The target was the type II haloacid dehalogenase of Raoultella terrigena.

Target sequence, possibly a single domain: MKTLDIIHKHEPVKIILFDLLTALLDSWTLWNSVAGSEEKGRIWRGAYLKATYGCGAYRPYETLVEEAAVSVGLEAKLAHELEARWTELQAWPEVTRVLKALEPHYKLGVVTNCSQRLGRIAADLVGVPFDVVVTSELNRHG

Starting antibody Fv, numbered sequentially along each chain: VH: EVQLVESGGGLVQPGGSLRLSCAASGYTDDVYLMNWVRQAPGKGLEWMGWIYSEGGYTIYADSVKGRFTFSLDTSKSTAYLQMNSLRAEDTAVYYCARLDYYDFRAYWGQGTLVTVSS VL: DIQMTQSPSSLSASVGDRVTITCKASQNIVNLLAWYQQKPGKAPKALIYSASSLQSGVPYRFSGSGSGTDFTLTISSLQPEDFATYYCQQFRIQPYTFGQGTKVEIK

Computed backbone of the complex, before any changes:
Amino acid sequence: MKTLDIIHKHEPVKIILFDLLTALLDSWTLWNSVAGSEEKGRIWRGAYLKATYGCGAYRPYETLVEEAAVSVGLEAKLAHELEARWTELQAWPEVTRVLKALEPHYKLGVVTNCSQRLGRIAADLVGVPFDVVVTSELNRHG
Amino acid sequence: EVQLVESGGGLVQPGGSLRLSCAASGYTDDVYLMNWVRQAPGKGLEWMGWIYSEGGYTIYADSVKGRFTFSLDTSKSTAYLQMNSLRAEDTAVYYCARLDYYDFRAYWGQGTLVTVSS
Amino acid sequence: DIQMTQSPSSLSASVGDRVTITCKASQNIVNLLAWYQQKPGKAPKALIYSASSLQSGVPYRFSGSGSGTDFTLTISSLQPEDFATYYCQQFRIQPYTFGQGTKVEIK
């Protein structure tokens, strides 16, 4: 409970925040499948990451993903295929075991660049409940 | 309440074509997967594919790929199933099933019968 | 493809009985599973979504449980209107396969 209002009762509460789409989930396998090859997926992800690094203001994840595809010569519709197949995301093999070992000792949370919509779906696919889910959409400045 | 009504079923000869409609009404989320499911007489449910409300991306089951086409008219809240090169084994009740994107809550139509026979 | 196997294929039960139907996935589907009821000559009706969440308007005697690969639909006290065929469906990976169905008959 320290994210947006991070005022927990001054008692020491230990929380671990994980990067949802890289540290907990193997998102690259889905990107590669949608792109049609590992090479195209890597190039697409690279363009996406560059766009997020250089972004000074909030931009929707879905928009950045689509623009990244077009920027590397892929069809814009691949972004919608990625969304439609979002439930295919899988946690890395060791994740559930590790998180269950941490749960008695820590509050667990995730941080992600994706929208609140996609972030909730992805967090649920990890298979362990999280105390907090932080998305880039929640931090937008309008 | 969400309601789905299929129409366009009937008797058709092998090799023929038929277009089914699935009209939606009531409160719905605007992001969904419109699924098509069929049930041959006395048989279980067979998933045929879906069309995604965002961008119209489609997936087809192998049994119908190349012969059937899904489409959406979002202005009319209606999904369509175009069936070509029909075979006797396509005889079934055809359902549309709207899946809410977030949790896959399903809303089923009442079905429309397609009979493929000489 | 993910195969969904229901057990039993059929069962006979009396009004008031507790009925349990299982559905097993060939791979981990987390909680991406629904249960449907279908009466003869009628369309399927959604009972449970997300493995354990009751669809609106469905009686509380219906409940779903499980995660991963093993799932259960329970009818706590069978009513005359519950004699039907029940199907599970997974939504993890297309094709979104159904179980083969479980027919519940009156004893």
């Amino acid at each position: 409970m320290k994210t947006l209002d991070i005022i927990h009762k001054h008692e020491p509460v230990k929380i671990i925040l994980f990067d949802l789409l890289t540290a907990l989930l193997d998102s690259w396998t889905l990107w590669n499948s949608v792109a049609g090859s590992e090479e195209k997926g890597r190039i697409w992800r690279g363009a996406y990451l560059k766009a997020t690094y250089g972004c000074g203001a909030y931009r929707p994840y879905e928009t950045l993903v689509e623009e990244a595809a077009v920027s590397v010569g892929l069809e814009a519709k691949l972004a919608h295929e990625l969304e439609a197949r979002w439930t295919e995301l899988q946690a890395w093999p060791e994740v559930t075991r590790v998180l269950k070992a941490l749960e008695p000792h820590y509050k667990l949370g995730v941080v992600t660049n994706c929208s609140q919509r996609l972030g909730r779906i992805a967090a649920d696919l990890v298979g362990v409940p999280f105390d907090v889910v932080v998305t880039s959409e929640l931090n937008r400045h309008g | 309440e969400v309601q789905l009504v299929e129409s366009g079923g009937g008797l058709v000869q092998p090799g023929g074509s038929l277009r089914l409609s699935c009209a939606a009404s009531g409160y719905t989320d605007d992001v969904y997967l419109m699924n098509w499911v069929r049930q041959a007489p006395g048989k279980g449910l067979e998933w045929m594919g879906w069309i995604y409300s965002e961008g119209g991306y489609t997936i087809y089951a192998d049994s119908v790929k190349g012969r059937f086409t899904f489409s959406l008219d979002t202005s009319k809240s209606t999904a369509y199933l175009q069936m070509n090169s029909l075979r006797a084994e396509d005889t079934a009740v055809y359902y549309c099933a709207r899946l809410d994107y977030y949790d896959f809550r399903a809303y089923w139509g009442q079905g429309t019968l397609v009979t493929v026979s000489s | 493809d993910i195969q969904m196997t229901q057990s039993p294929s059929s069962l006979s039960a009396s009004v008031g009985d507790r009925v349990t139907i299982t559905c097993k996935a060939s791979q981990n589907i987390v909680n991406l599973l629904a249960w449907y009821q279908q009466k003869p000559g009628k369309a399927p009706k959604a009972l449970i979504y997300s493995a354990s969440s009751l669809q609106s308007g469905v009686p509380y005697r219906f409940s779903g449980s499980g995660s991963g690969t093993d799932f259960t639909l329970t009818i706590s006290s069978l009513q005359p209107e519950d004699f039907a065929t029940y199907y599970c469906q997974q939504f993890r990976i297309q094709p979104y396969t159904f179980g083969q169905g479980t027919k519940v008959e009156i004893k």

All structures were computed rather than measured, so every effect on binding is a prediction.

The first variant carried L:L32Q (L: and H: mark the binder's light and heavy chains; target residues have no prefix). The original CDR-L1 leucine rested against T87. In the model, the replacement rendered the binder far less sticky toward the target. No reliable pose emerged, but a polar amide may be a poor partner for the threonine's methyl group. The starting design remained the parent sequence, on which further variants were built.

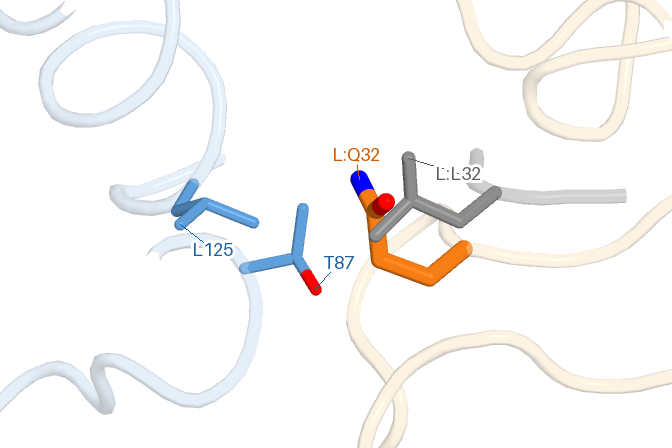
L:L32Q near target T87 and L125, with the old side chain gray, the new one orange and target residues blue. Dashes in these pictures mark polar contacts in a single prediction; a bond that most other predictions lack is treated as absent in the text.

H:L33Y replaced a CDR-H1 leucine that had no steady contact with the target. Against the parent sequence, it won on predicted binding and was carried forward. The tyrosine lay against A84 and hydrogen-bonded to its backbone, while H:E54 gained contact with target H80, and H:Y57 with A84 and R85. The larger side chain probably reached a surface that leucine could not.

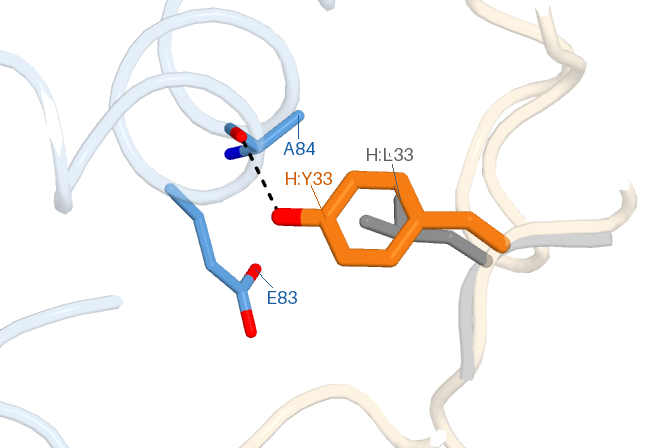
H:L33Y beside target E83 and A84.

H:E54S shortened the CDR-H2 glutamate that leaned on target H80. The variant was expected to bind about as avidly as before and was not retained. Serine formed a hydrogen bond to the same histidine, apparently an even trade for the packing.

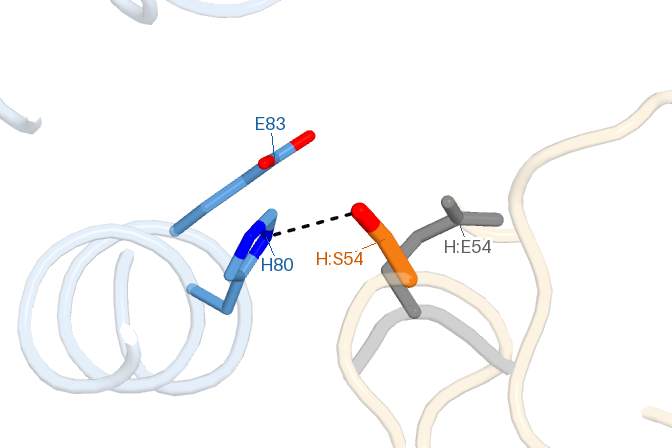
H:E54S with target H80 and E83.

H:F104P put proline in place of a CDR-H3 phenylalanine that pressed on T87. The predicted consequence for binding was severe impairment, and the parent sequence stood. Proline made no lasting contact, and H:Y101 lost its hold on target E83 and L118. New contacts, including a salt bridge from H:D100 to R117, did not compensate. Removing the ring while constraining the backbone probably disturbed the loop's fit.

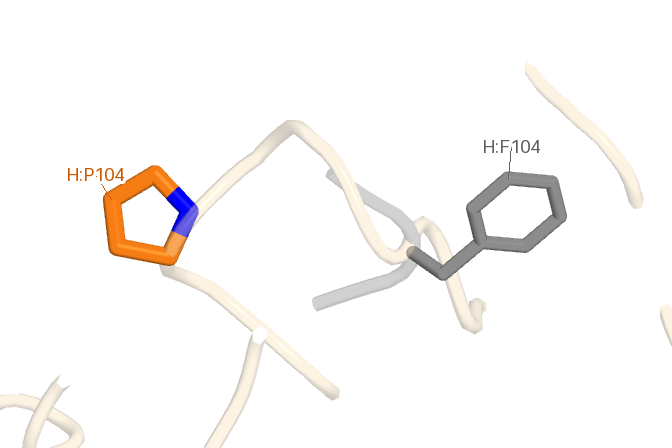
H:F104P, with the old binder laid onto the new pose and no target residue close enough to draw.

The next variant combined H:Y52G + H:Y57W + L:L32I + L:F91Q. H:Y52 had hydrogen-bonded to E83 and H:Y57 to E81, and between them they also covered A84 and R85. L:L32 and the backbone of L:F91 had engaged T87. The combination greatly compromised computed affinity and was discarded. It gave no dependable pose; losing the ring at H:52 is a plausible cause, but no replacement could be singled out.

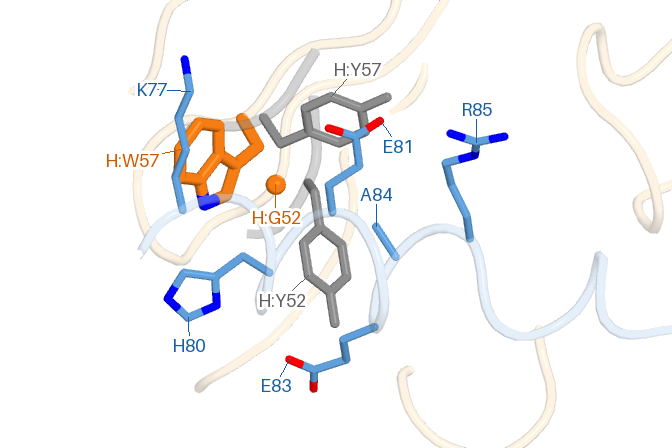
H:Y52G + H:Y57W laid onto the earlier pose, with target K77, H80, E81, E83, A84 and R85.

In H:G55I + H:Y101F + H:Y102F + L:Q27H, the outgoing tyrosines had hydrogen-bonded to the E83 backbone and to R117, respectively, and both met I121. The glycine had only grazed target H80, and the glutamine Q90. Modelled binding appeared essentially unaffected, and the parent sequence was kept. H:I55 reached target K77 and H80, and the phenylalanines kept most of the packing without the hydrogen bonds. H:Y57 also lost its bond to E81, so gains and losses may have cancelled.

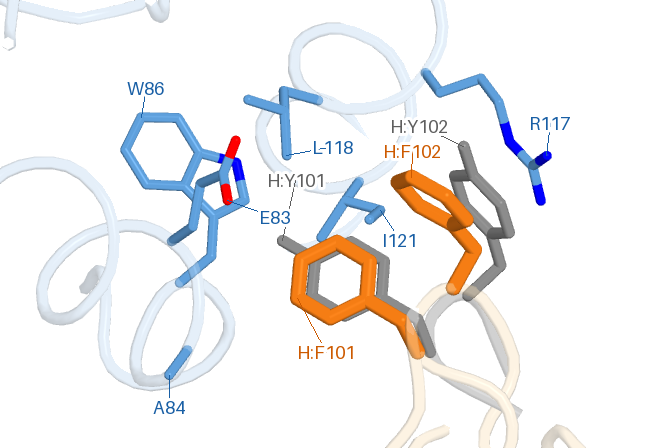
H:Y101F + H:Y102F among target E83, A84, W86, R117, L118 and I121.

H:Y33F removed the hydroxyl from the tyrosine that lay on A84 and bonded to its backbone. This left the binder no more or less sticky in the prediction, and tyrosine stayed. Phenylalanine still covered A84, although H:Y57 lost its bond to E81. The ring therefore seemed to supply most of the benefit at H:33.

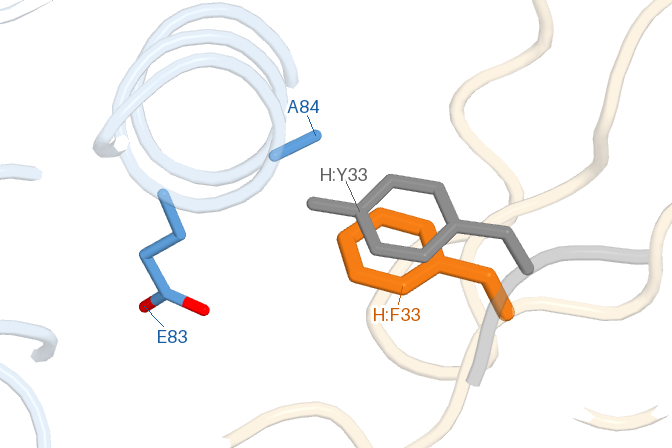
H:Y33F beside target E83 and A84.

H:Y52M + H:E54L + H:G55L + L:L32T replaced the tyrosine on E83 and A84, the glutamate and glycine beside target H80, and the leucine on T87. The variant lost heavily to the parent sequence on predicted binding and was dropped. Without a trustworthy pose the cause remained uncertain, though weaker packing at H:52 or L:32 could have contributed.

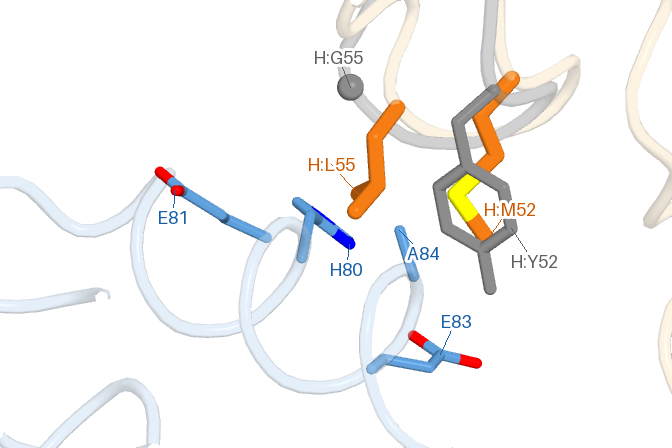
H:Y52M + H:G55L laid onto the earlier pose, with target H80, E81, E83 and A84.

H:Y52P changed only the tyrosine that bonded to E83 and lay across E83 and A84. The variant was expected to bind less avidly and was set aside. Proline had no steady contact, H:Y33 left A84 for R117, and the contacts around target H80 were rearranged. The tyrosine at H:52 probably helped to position its neighbours as well as gripping the helix itself.

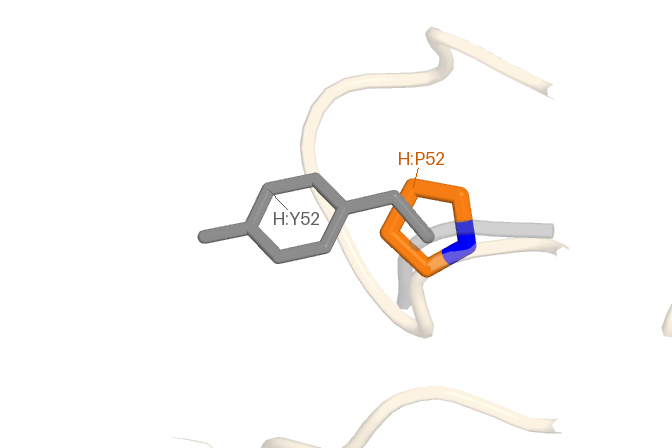
H:Y52P, with the old binder laid onto the new pose and no target residue within drawing range.

L:R92L replaced a CDR-L3 arginine whose side chain hydrogen-bonded to the backbone of target T87 and L89 and touched target L125. Its own backbone also bonded to T87. A large impairment of computed binding followed, and arginine was kept. No credible pose was found, but leucine cannot donate side-chain hydrogen bonds, which likely explains the loss.

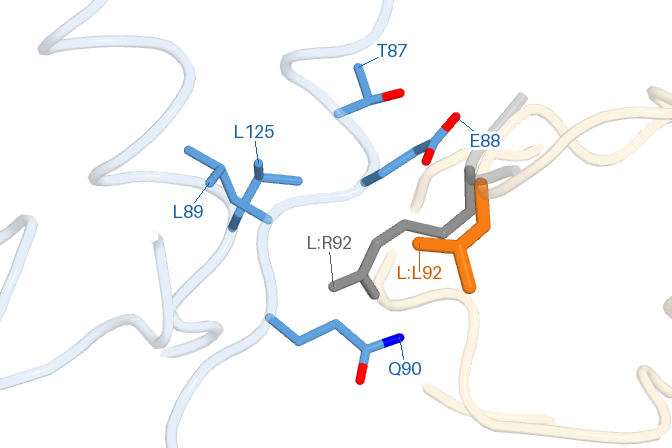
L:R92L laid onto the earlier pose, with target T87, E88, L89, Q90 and L125.

L:I93V trimmed an isoleucine that only brushed E88 and Q90. The replacement spared predicted affinity without improving it and was not adopted. Valine settled against E88, suggesting that the missing carbon mattered little.

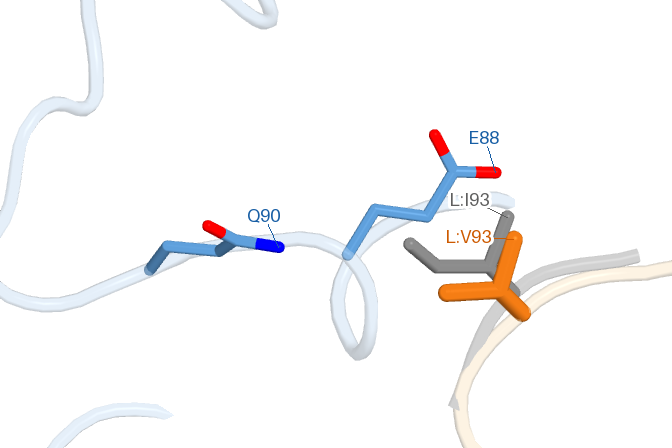
L:I93V near target E88 and Q90.

H:Y102E replaced the CDR-H3 tyrosine that hydrogen-bonded to R117 and lay against R117 and I121. In its presence, modelled binding appeared enhanced, and the variant became the parent sequence. Glutamate gave up I121 but stayed against R117 and formed a salt bridge with it. Since phenylalanine had been tolerated here in a combination, charge pairing probably offered something that neither ring could.

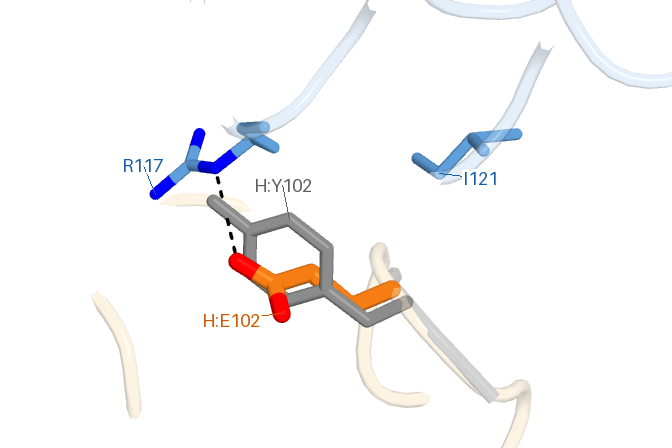
H:Y102E with target R117 and I121.

Next came H:E54S + H:Y101Q + H:A106T + L:I93K. In the parent sequence, H:E54 touched target H80, L:I93 touched E88, and H:A106 had no steady partner. H:Y101 bonded to the E83 backbone and nestled among target E83, R117, L118 and I121. Together the replacements made the binder stickier in the model, and all were carried forward. H:Q101 kept the backbone bond and added one to R117, H:S54 bonded to target H80, L:K93 lay against E88, and H:T106 stayed out of contact. H:V31 gained R117 and H:F104 gained I121, while some packing was lost, including that of H:E102 on R117. Glutamine's bridging of two helices may have helped, but only H:E54S had been tried alone, with a neutral result.

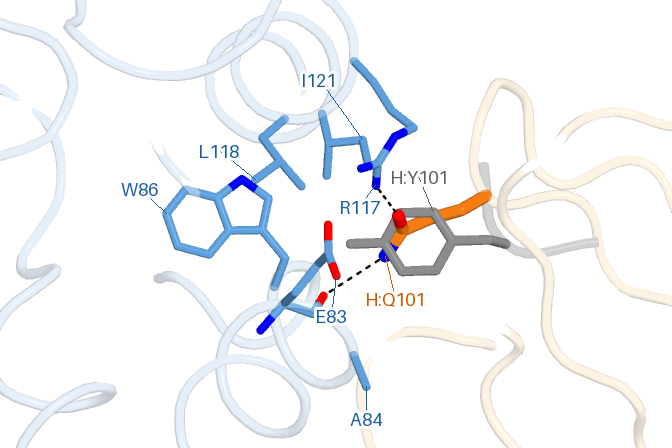
H:Y101Q among target E83, A84, W86, R117, L118 and I121.

L:N31K altered a CDR-L1 asparagine with no stable target contact. It tied with the parent sequence on predicted binding and was not kept. Lysine found no partner either, presumably because the position lay outside the contact surface.

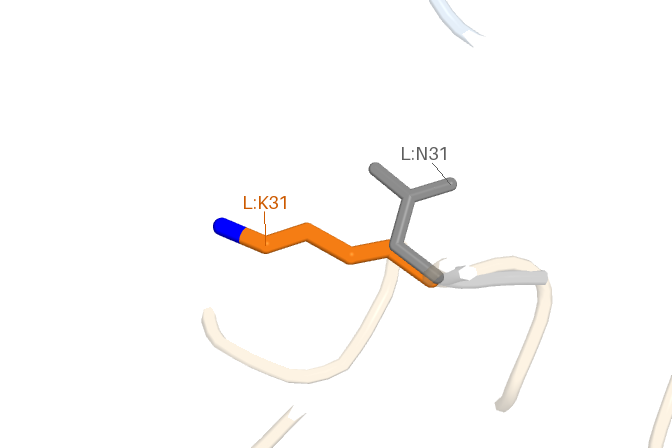
L:N31K, with no target residue near enough to show.

H:G56S added a side chain to a CDR-H2 glycine that made no consistent contact. The variant was predicted to bind less avidly, so glycine remained. Serine only skimmed target K77 and H80, and H:S54 lost its hydrogen bond to that histidine. The loop may need glycine's conformational freedom to present H:S54.

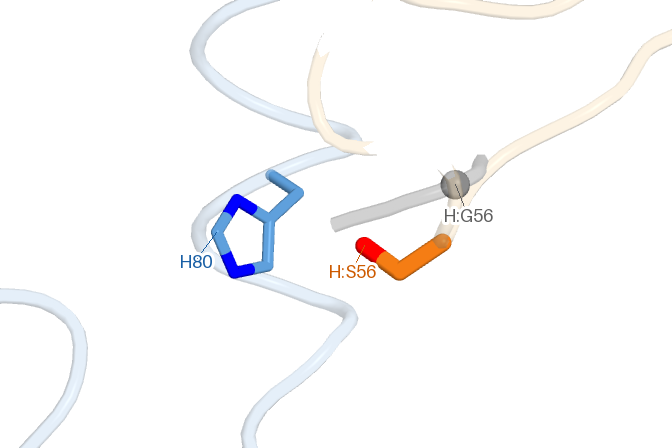
H:G56S beside target H80.

L:F91I replaced the CDR-L3 phenylalanine whose backbone hydrogen-bonded to T87. There was essentially no net effect on computed binding, and the parent sequence was unchanged. Isoleucine made only glancing contact with T87, and the contacts do not explain why losing the bond cost so little.

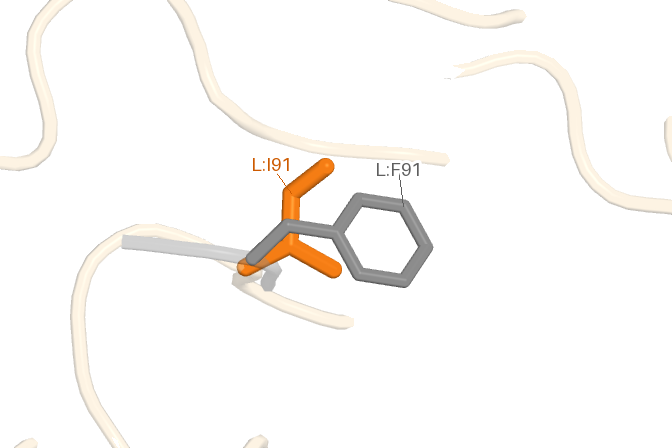
L:F91I, with no target residue close enough to draw.

The best design carried H:L33Y + H:E54S + H:Y101Q + H:Y102E + H:A106T + L:I93K. It had a confidently modelled interface and was predicted to bind far better than the starting Fv.

Final sequence: VH: EVQLVESGGGLVQPGGSLRLSCAASGYTDDVYYMNWVRQAPGKGLEWMGWIYSSGGYTIYADSVKGRFTFSLDTSKSTAYLQMNSLRAEDTAVYYCARLDQEDFRTYWGQGTLVTVSS VL: DIQMTQSPSSLSASVGDRVTITCKASQNIVNLLAWYQQKPGKAPKALIYSASSLQSGVPYRFSGSGSGTDFTLTISSLQPEDFATYYCQQFRKQPYTFGQGTKVEIK

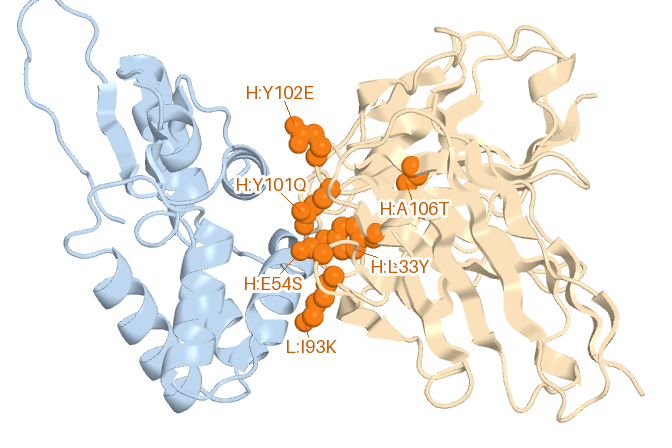
The final complex, with the target pale blue, the binder pale orange and side chains that differ from the start as orange spheres.

Overall, the predictions favored aromatic side chains along the target helix spanning H80 to E88. H:Y33, H:W50, H:Y52 and H:Y57 gathered around the small A84, with either tyrosine or phenylalanine serving at H:33. Around T87 they favored hydrophobic packing from H:F104 and L:L32, together with an arginine at L:92 to bond to the target backbone.

At the helix bearing R117, the models preferred an acidic residue at H:102, which paired first with R117 and, in the final design, with R120. Glutamine at H:101 and serine at H:54 supplied hydrogen bonds, although they were favored only as part of a combination. L:31, L:91 and L:93 tolerated the single replacements tried. The predictions argued against proline at H:52 or H:104, polar glutamine at L:32, leucine at L:92, and even a side chain as small as serine's at H:56.